# Reading a nanobody interface, swap by swap

The target is a cupin domain-containing protein from Actinomycetota.

Target sequence: MERWHLPSIEANGKREPRVLFSRPGCRAVLIDLNAGDELGAHRLHEHAVVEVVSGRLGLGVDGHDVECDAGTLLTFTPGETRSVRALEASRLLLLLAPWPGEGHFRDGEDADPKRMPANAAAPPLAP

Starting nanobody, numbered sequentially rather than by an antibody scheme: DVQLVESGGGLVQPGGSLRLSCAASESISGILFLAWYRQGPGEQRELVAVIARSGTTVYADSVKGRFTISRDNAKNMVYLLMSNLRPEDTAVYYCNRSKDGPWGQGTQVTVSS

Modelled complex:
Amino acid sequence: MERWHLPSIEANGKREPRVLFSRPGCRAVLIDLNAGDELGAHRLHEHAVVEVVSGRLGLGVDGHDVECDAGTLLTFTPGETRSVRALEASRLLLLLAPWPGEGHFRDGEDADPKRMPANAAAPPLAP
Amino acid sequence: DVQLVESGGGLVQPGGSLRLSCAASESISGILFLAWYRQGPGEQRELVAVIARSGTTVYADSVKGRFTISRDNAKNMVYLLMSNLRPEDTAVYYCNRSKDGPWGQGTQVTVSS
């Protein structure tokens, strides 16, 4: 068993996603955003579950955006285009399943840069 | 989709004020975020201010206390009131929903003595 306490993970001043774990079948990513930060429209190859761990932000598709705060859970189907903008400092948990999704890696192409870097990590709590 | 047209730029002295306008081709009442961006000479485009549908605003550190973003849903307008302008505020200013474009022509603001 590995465990994380998401609110207590130290903030990363970089806007880069951090991998909690990545296994065949499932990947978990932590995303910290500063107020005003924007993740542009992008497409995922996996089913995604997003939880707002802290903060307040806008999530959604064109014309149907939703303002969300801590405790909000959202799901997305593969191929849906999503965007994010933080209204204050915010933290998101992103779960992707199955990982990797069908068609995630194309011939000669690495993962979408917005899901990179794959080597950034937030380790679990000590046993 | 929604076209956003910027206007109100011009030449202004340091310390002066200017109000930029952004006219939307469709209702903005359902648009979650409207924002002003700017691109100075030789610089990348940067966020200046954001206003959410709720009225919450976010400002770049460089403009806090000097610029005010507002939206008028009844008139389909977004405004940027710029006060105490500095030479470093010289840029083409753009109104948009997100950083992903498409971008309009923008409106030039030049702060010069």

Every structure and outcome here is computed, and none comes from a measurement.

## CDR2 and neighbouring CDR1

Does the binder swap V58I tend to improve or spoil predicted binding? Prediction: it tends to spoil it relative to the baseline, meaning the best design so far. In CDR2, Val58 rests against the target's Ala35, Gly36 and Leu87. The mutant cannot be placed reliably, perhaps because this spot lacks room for another carbon.

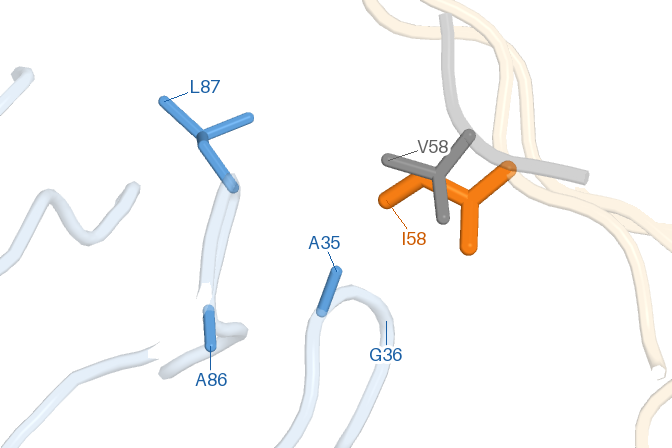
V58I, with the old side chain gray, the new one orange, and target Ala35, Gly36, Ala86 and Leu87 blue. Throughout, dashed lines are the polar contacts of just the one model drawn; a bond that most other predictions lack is treated as absent in the text.

Does A52G push the binder's modelled affinity up or down? Prediction: down, by a lot. CDR2's Ala52 only grazes target Glu67 and Leu87, yet the mutant has no dependable pose. Glycine may make the loop too flexible.

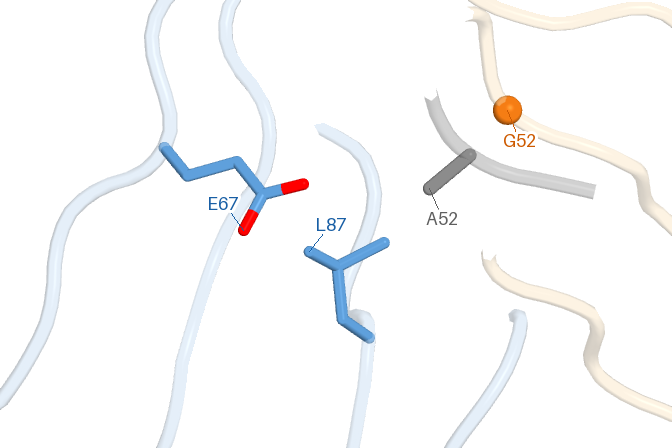
A52G beside target Glu67 and Leu87.

Would the G30D mutant be expected to bind more weakly than the baseline, or more strongly? Prediction: probably neither. CDR1's Gly30 has no lasting contact, and aspartate just brushes target Asp65. Binder Arg53 gains a hydrogen bond to that residue's backbone without evident benefit, so glycine stays.

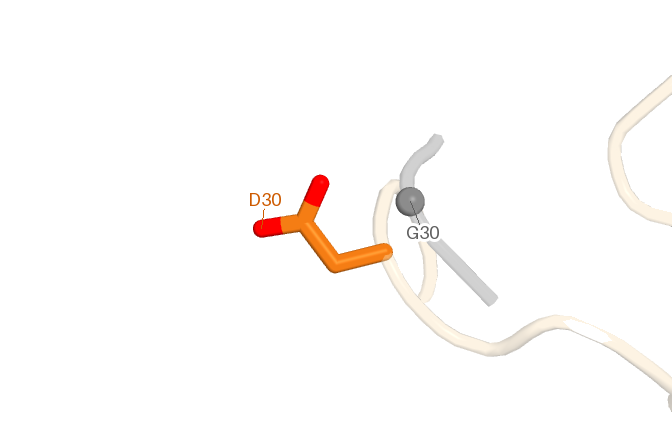
G30D, with no target residue near enough to draw.

Is S54K likely to improve or spoil computed binding? Prediction: it improves it, and the swap joins the baseline. In CDR2, serine's hydrogen bond to target Glu67 gives way to a lysine that lies against target Asp65 and bonds to its backbone. The pose shifts: binder Leu32 moves from target Gly58 to Leu59, binder Phe33 trades target Leu87 for Ser83 and Val84, and binder Thr56 loses its bond to target Arg56. The gain may come from this reseating as a whole.

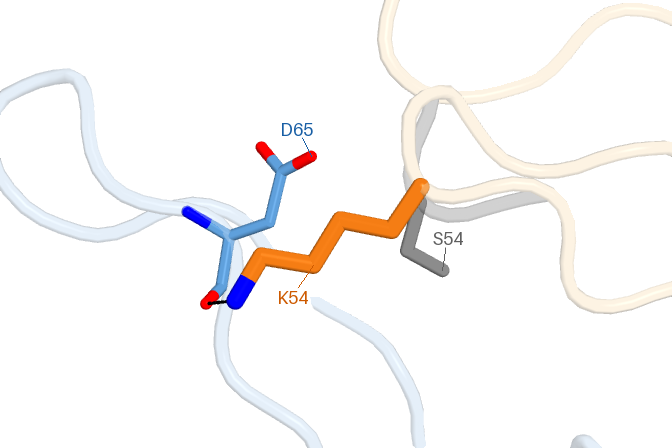
S54K near target Asp65, with the old binder laid onto the new pose.

Which way does A35F move predicted affinity? Prediction: sharply down. The binder's Ala35, in CDR1, lightly touches target Arg85, and phenylalanine leaves the pose uncertain. A large ring probably cannot fit there.

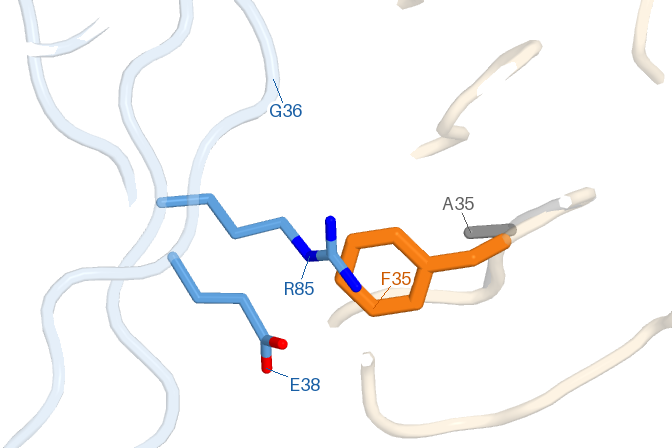
A35F overlaid on the earlier pose, with target Gly36, Glu38 and Arg85.

Should we expect weaker or stronger binding from T56Y? Prediction: weaker, most likely. CDR2's Thr56 now hydrogen-bonds to target Glu67 and leans on Leu87. Tyrosine keeps only the Leu87 contact, and binder Lys54 loses its bond to the target's Asp65 backbone. The shorter side chain seems to place its hydroxyl better.

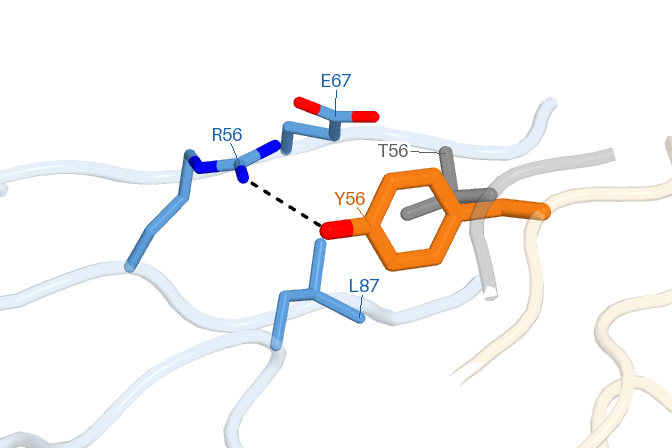
T56Y with target Arg56, Glu67 and Leu87.

## CDR1 and CDR3, with their CDR2 neighbours

Do L32I and G101S together tend to improve or spoil modelled binding? Prediction: they tend to improve it, and both are carried forward. CDR1's Leu32 sits against target Leu59 and Asp65, whereas isoleucine only skims Gly60 and Asp65. Position 101, in CDR3, makes no stable contact either way. Binder Lys54 loses its bond to the target's Asp65 backbone, and binder Lys99 its packing against target Glu38. These contacts do not explain the gain, and neither swap can take sole credit.

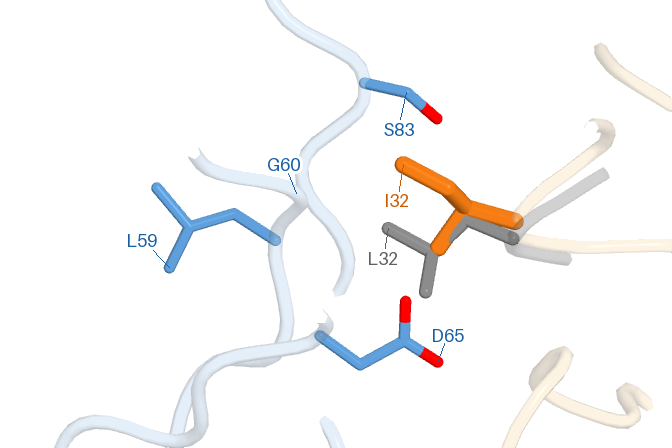
L32I among target Leu59, Gly60, Asp65 and Ser83.

Does F33L push computed affinity up or down? Prediction: far down. CDR1's Phe33 lies across target Gly58, Ser83, Val84 and Arg85, and with leucine no convincing pose emerges. Being hydrophobic is apparently insufficient, and the broad, flat ring may be what fits.

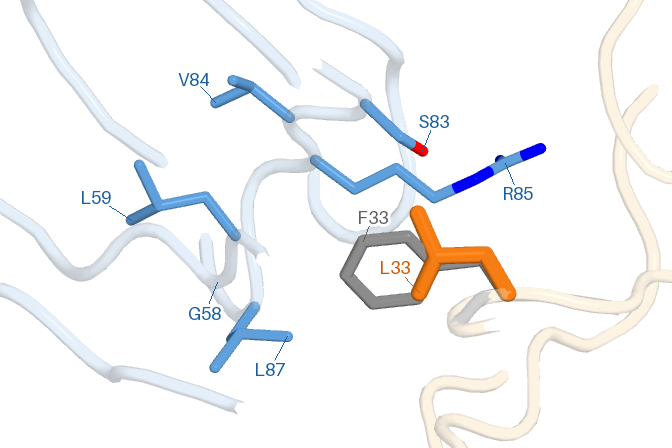
F33L overlaid on the earlier pose, near target Gly58, Ser83, Val84 and Arg85.

Would K99R be predicted to bind more weakly or more strongly? Prediction: roughly equally, so lysine stays. Both versions of this CDR3 residue hydrogen-bond to target Glu38 through their own backbone, which plausibly makes the side chain secondary.

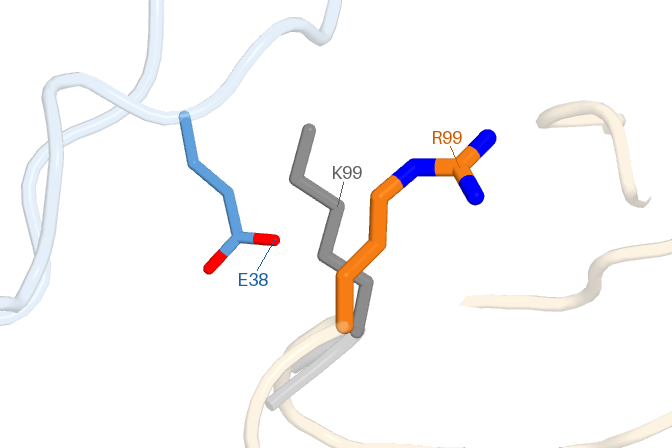
K99R beside target Glu38.

Do F33K and K54R jointly help or harm predicted binding? Prediction: they harm it severely. In the baseline, Phe33 covers its target patch while binder Lys54 contacts target Asp65 and forms a salt bridge with Glu67. The mutant has no reliable placement. Replacing the ring with a charge is the likelier culprit, though the swaps are not separated.

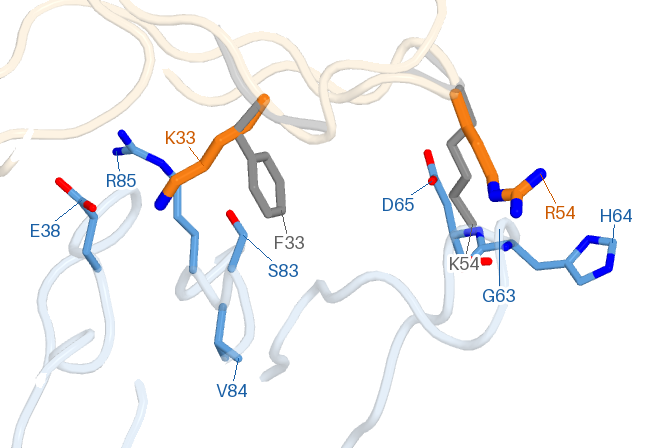
F33K and K54R overlaid on the earlier pose, near target Asp65, Ser83, Val84 and Arg85.

Does S98T raise or lower expected affinity? Prediction: neither, it seems, and serine stays. CDR3's Ser98 hydrogen-bonds to target Glu38, while threonine simply rests against it. The new packing may offset the lost bond.

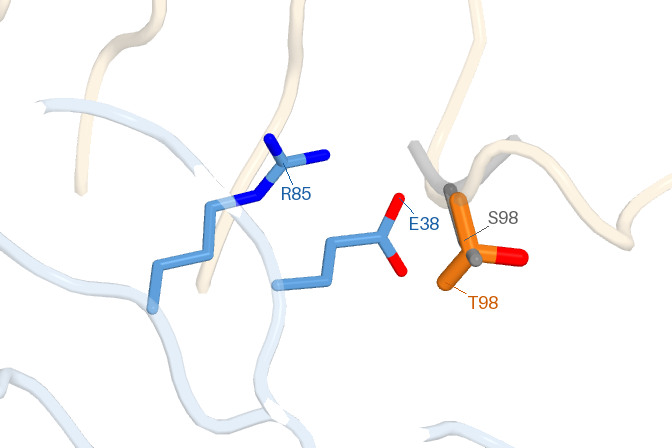
S98T with target Glu38 and Arg85.

## CDR2 facing target Arg85 and Leu87

Would you expect the A52M mutant to bind more weakly than the baseline, or more strongly? Prediction: more strongly, most likely, and it becomes the baseline. Binder Ala52 has no persistent contact by now, whereas methionine reaches target Gly58, Asp65 and Leu87. Its long, flexible, nonpolar side chain probably fills space that alanine leaves empty.

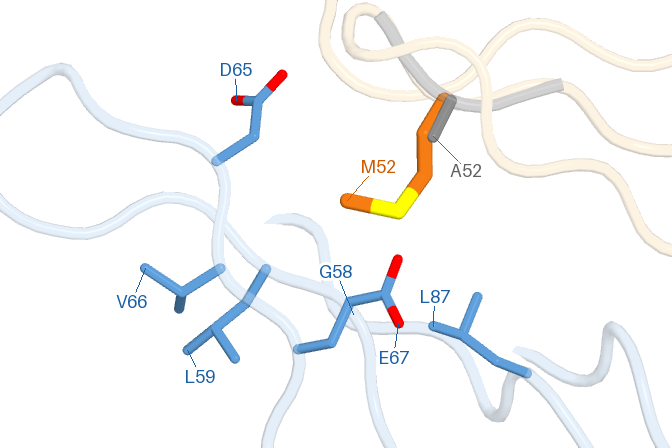
A52M near target Gly58, Asp65, Glu67 and Leu87.

Does V50I tend to improve or spoil modelled binding? Prediction: it tends to spoil it. Binder Val50 presses on target Arg85, and isoleucine adds Gly36. However, binder Thr56 loses target Leu87 and binder Val58 loses target Gly36, suggesting that the added bulk displaces its neighbours.

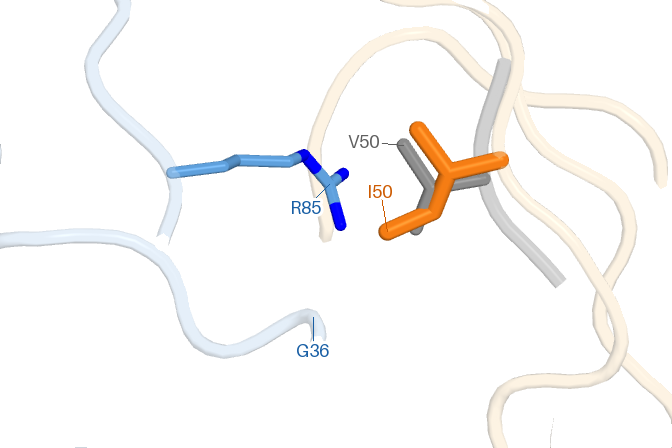
V50I beside target Gly36 and Arg85.

## Loops facing the target's acidic residues

Do S98L and D100N together push predicted affinity up or down? Prediction: steeply down. In CDR3, Ser98 bonds to target Glu38 and Asp100 faintly contacts target His42. The mutant's pose is unresolved. A bulky, nonpolar leucine may suit that glutamate poorly, but either swap could be responsible.

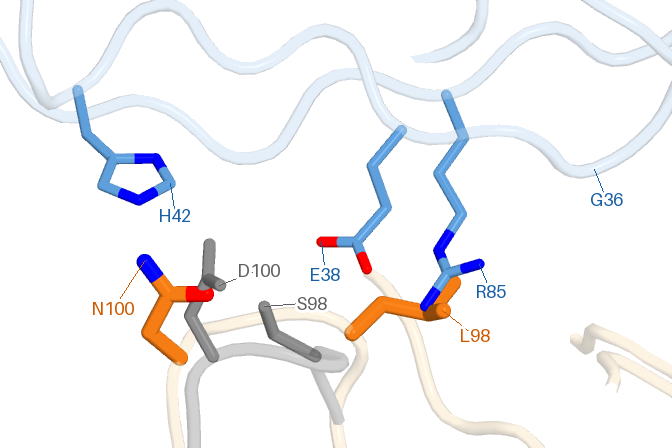
S98L and D100N overlaid on the earlier pose, near target Glu38 and His42.

Is computed binding weaker or stronger with I32L? Prediction: about equal, so isoleucine stays. Leucine turns glancing contacts into packing against target Leu59, Asp65 and Ser83, while binder Met52 loses target Leu87. The effects may cancel, and isoleucine itself shows no clear advantage in this setting.

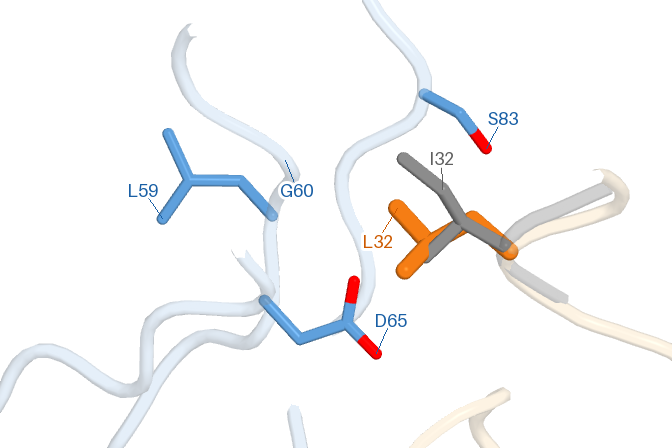
I32L among target Leu59, Gly60, Asp65 and Ser83.

Does pairing K54S with K99E improve or spoil expected binding? Prediction: it seems to do neither, and the baseline stands. Binder Ser54 keeps a backbone hydrogen bond to target Asp65 but gives up lysine's packing and salt bridge to Glu67. Binder Glu99 keeps its backbone bond to target Glu38 and gains a salt bridge with Arg15, though it brings a like charge near Glu38. Gains and losses may balance.

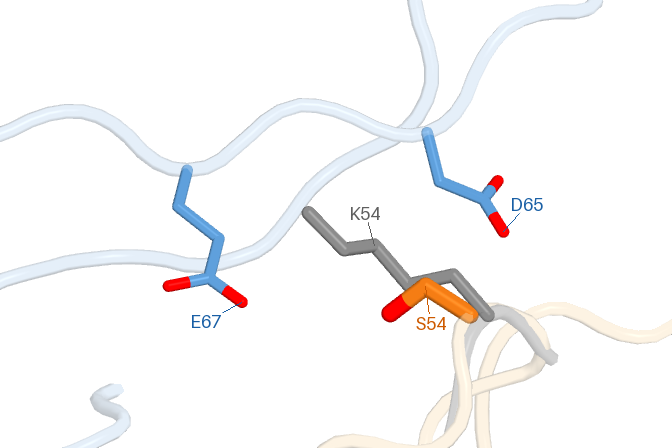
K54S beside target Asp65 and Glu67.

On the present baseline, does K99R move modelled affinity up or down? Prediction: in neither direction, apparently, so it is left out. Arginine retains the backbone bond to target Glu38 and adds a salt bridge to it. Such charge pairs often contribute little when water competes for them.

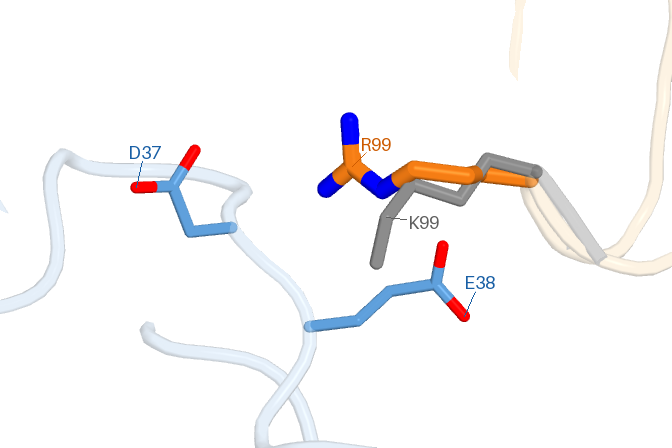
K99R with target Asp37 and Glu38.

Would F33M with K54R be expected to bind more weakly or more strongly? Prediction: much more weakly. No trustworthy pose replaces the one in which binder Phe33 spans target Gly58 and Ser83 to Arg85, and binder Lys54 meets target Asp65 and Glu67. This again suggests a need for the ring, although K54R is never tested alone.

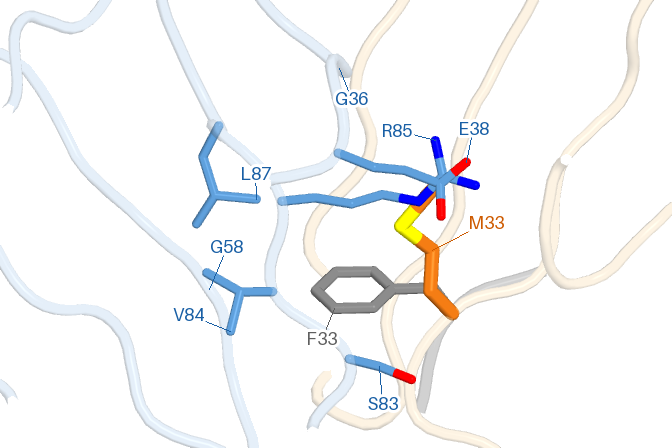
F33M overlaid on the earlier pose, near target Gly58, Ser83, Val84 and Arg85.

Do I32V and K54S together tend to improve or spoil predicted binding? Prediction: seemingly neither, and neither is kept. Binder Val32 settles against target Gly60, which isoleucine only grazes. Binder Ser54 holds on to target Asp65 but loses Glu67, so that salt bridge appears dispensable here.

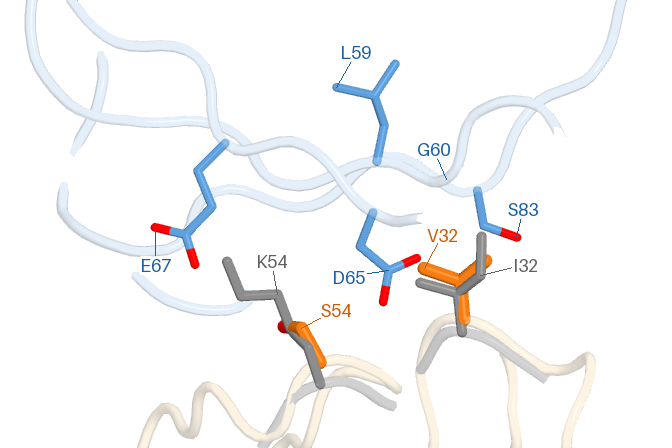
I32V and K54S near target Gly60, Asp65 and Glu67.

## What this target wants from a binder

The best design carries L32I, A52M, S54K and G101S. It is predicted to bind far better than the start, with a confidently modelled interface.

Final sequence: DVQLVESGGGLVQPGGSLRLSCAASESISGIIFLAWYRQGPGEQRELVAVIMRKGTTVYADSVKGRFTISRDNAKNMVYLLMSNLRPEDTAVYYCNRSKDSPWGQGTQVTVSS

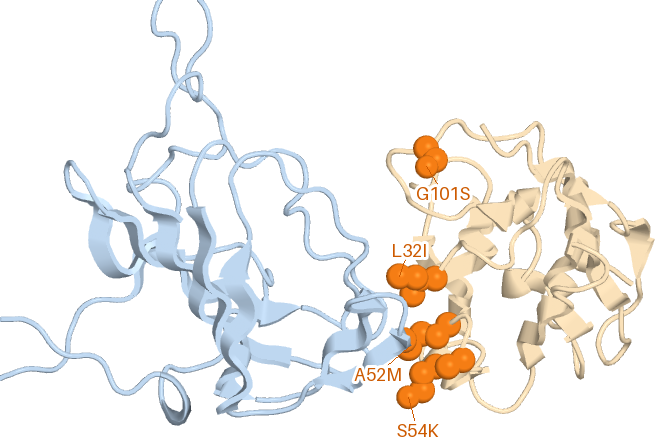
The final complex, with the target pale blue, the binder pale orange, and side chains that differ from the start as orange spheres.

The predictions favor a closely fitted nonpolar centre on the binder: an aromatic Phe33 over target Gly58 and Ser83 to Arg85, a long Met52 reaching target Leu87, and compact valines at 50 and 58. In the framework, Leu47 meets target Gly36 and Tyr37 hydrogen-bonds to target Arg85, though neither is varied.

Around that centre, they favor polar partners for the target's acids. Binder Arg53 pairs with target Asp65, binder Lys54 and Thr56 engage target Glu67, and binder Ser98 and the Lys99 backbone bond to target Glu38. Lysine at 54 helps when introduced, although serine later serves about as well in double mutants. Binder position 32 accepts several branched nonpolar residues, and 99 appears to tolerate either charge.

On the binder, the predictions argue against replacing Phe33, putting glycine at 52, combining S98L with D100N, or adding bulk at 35, 50, 56 or 58.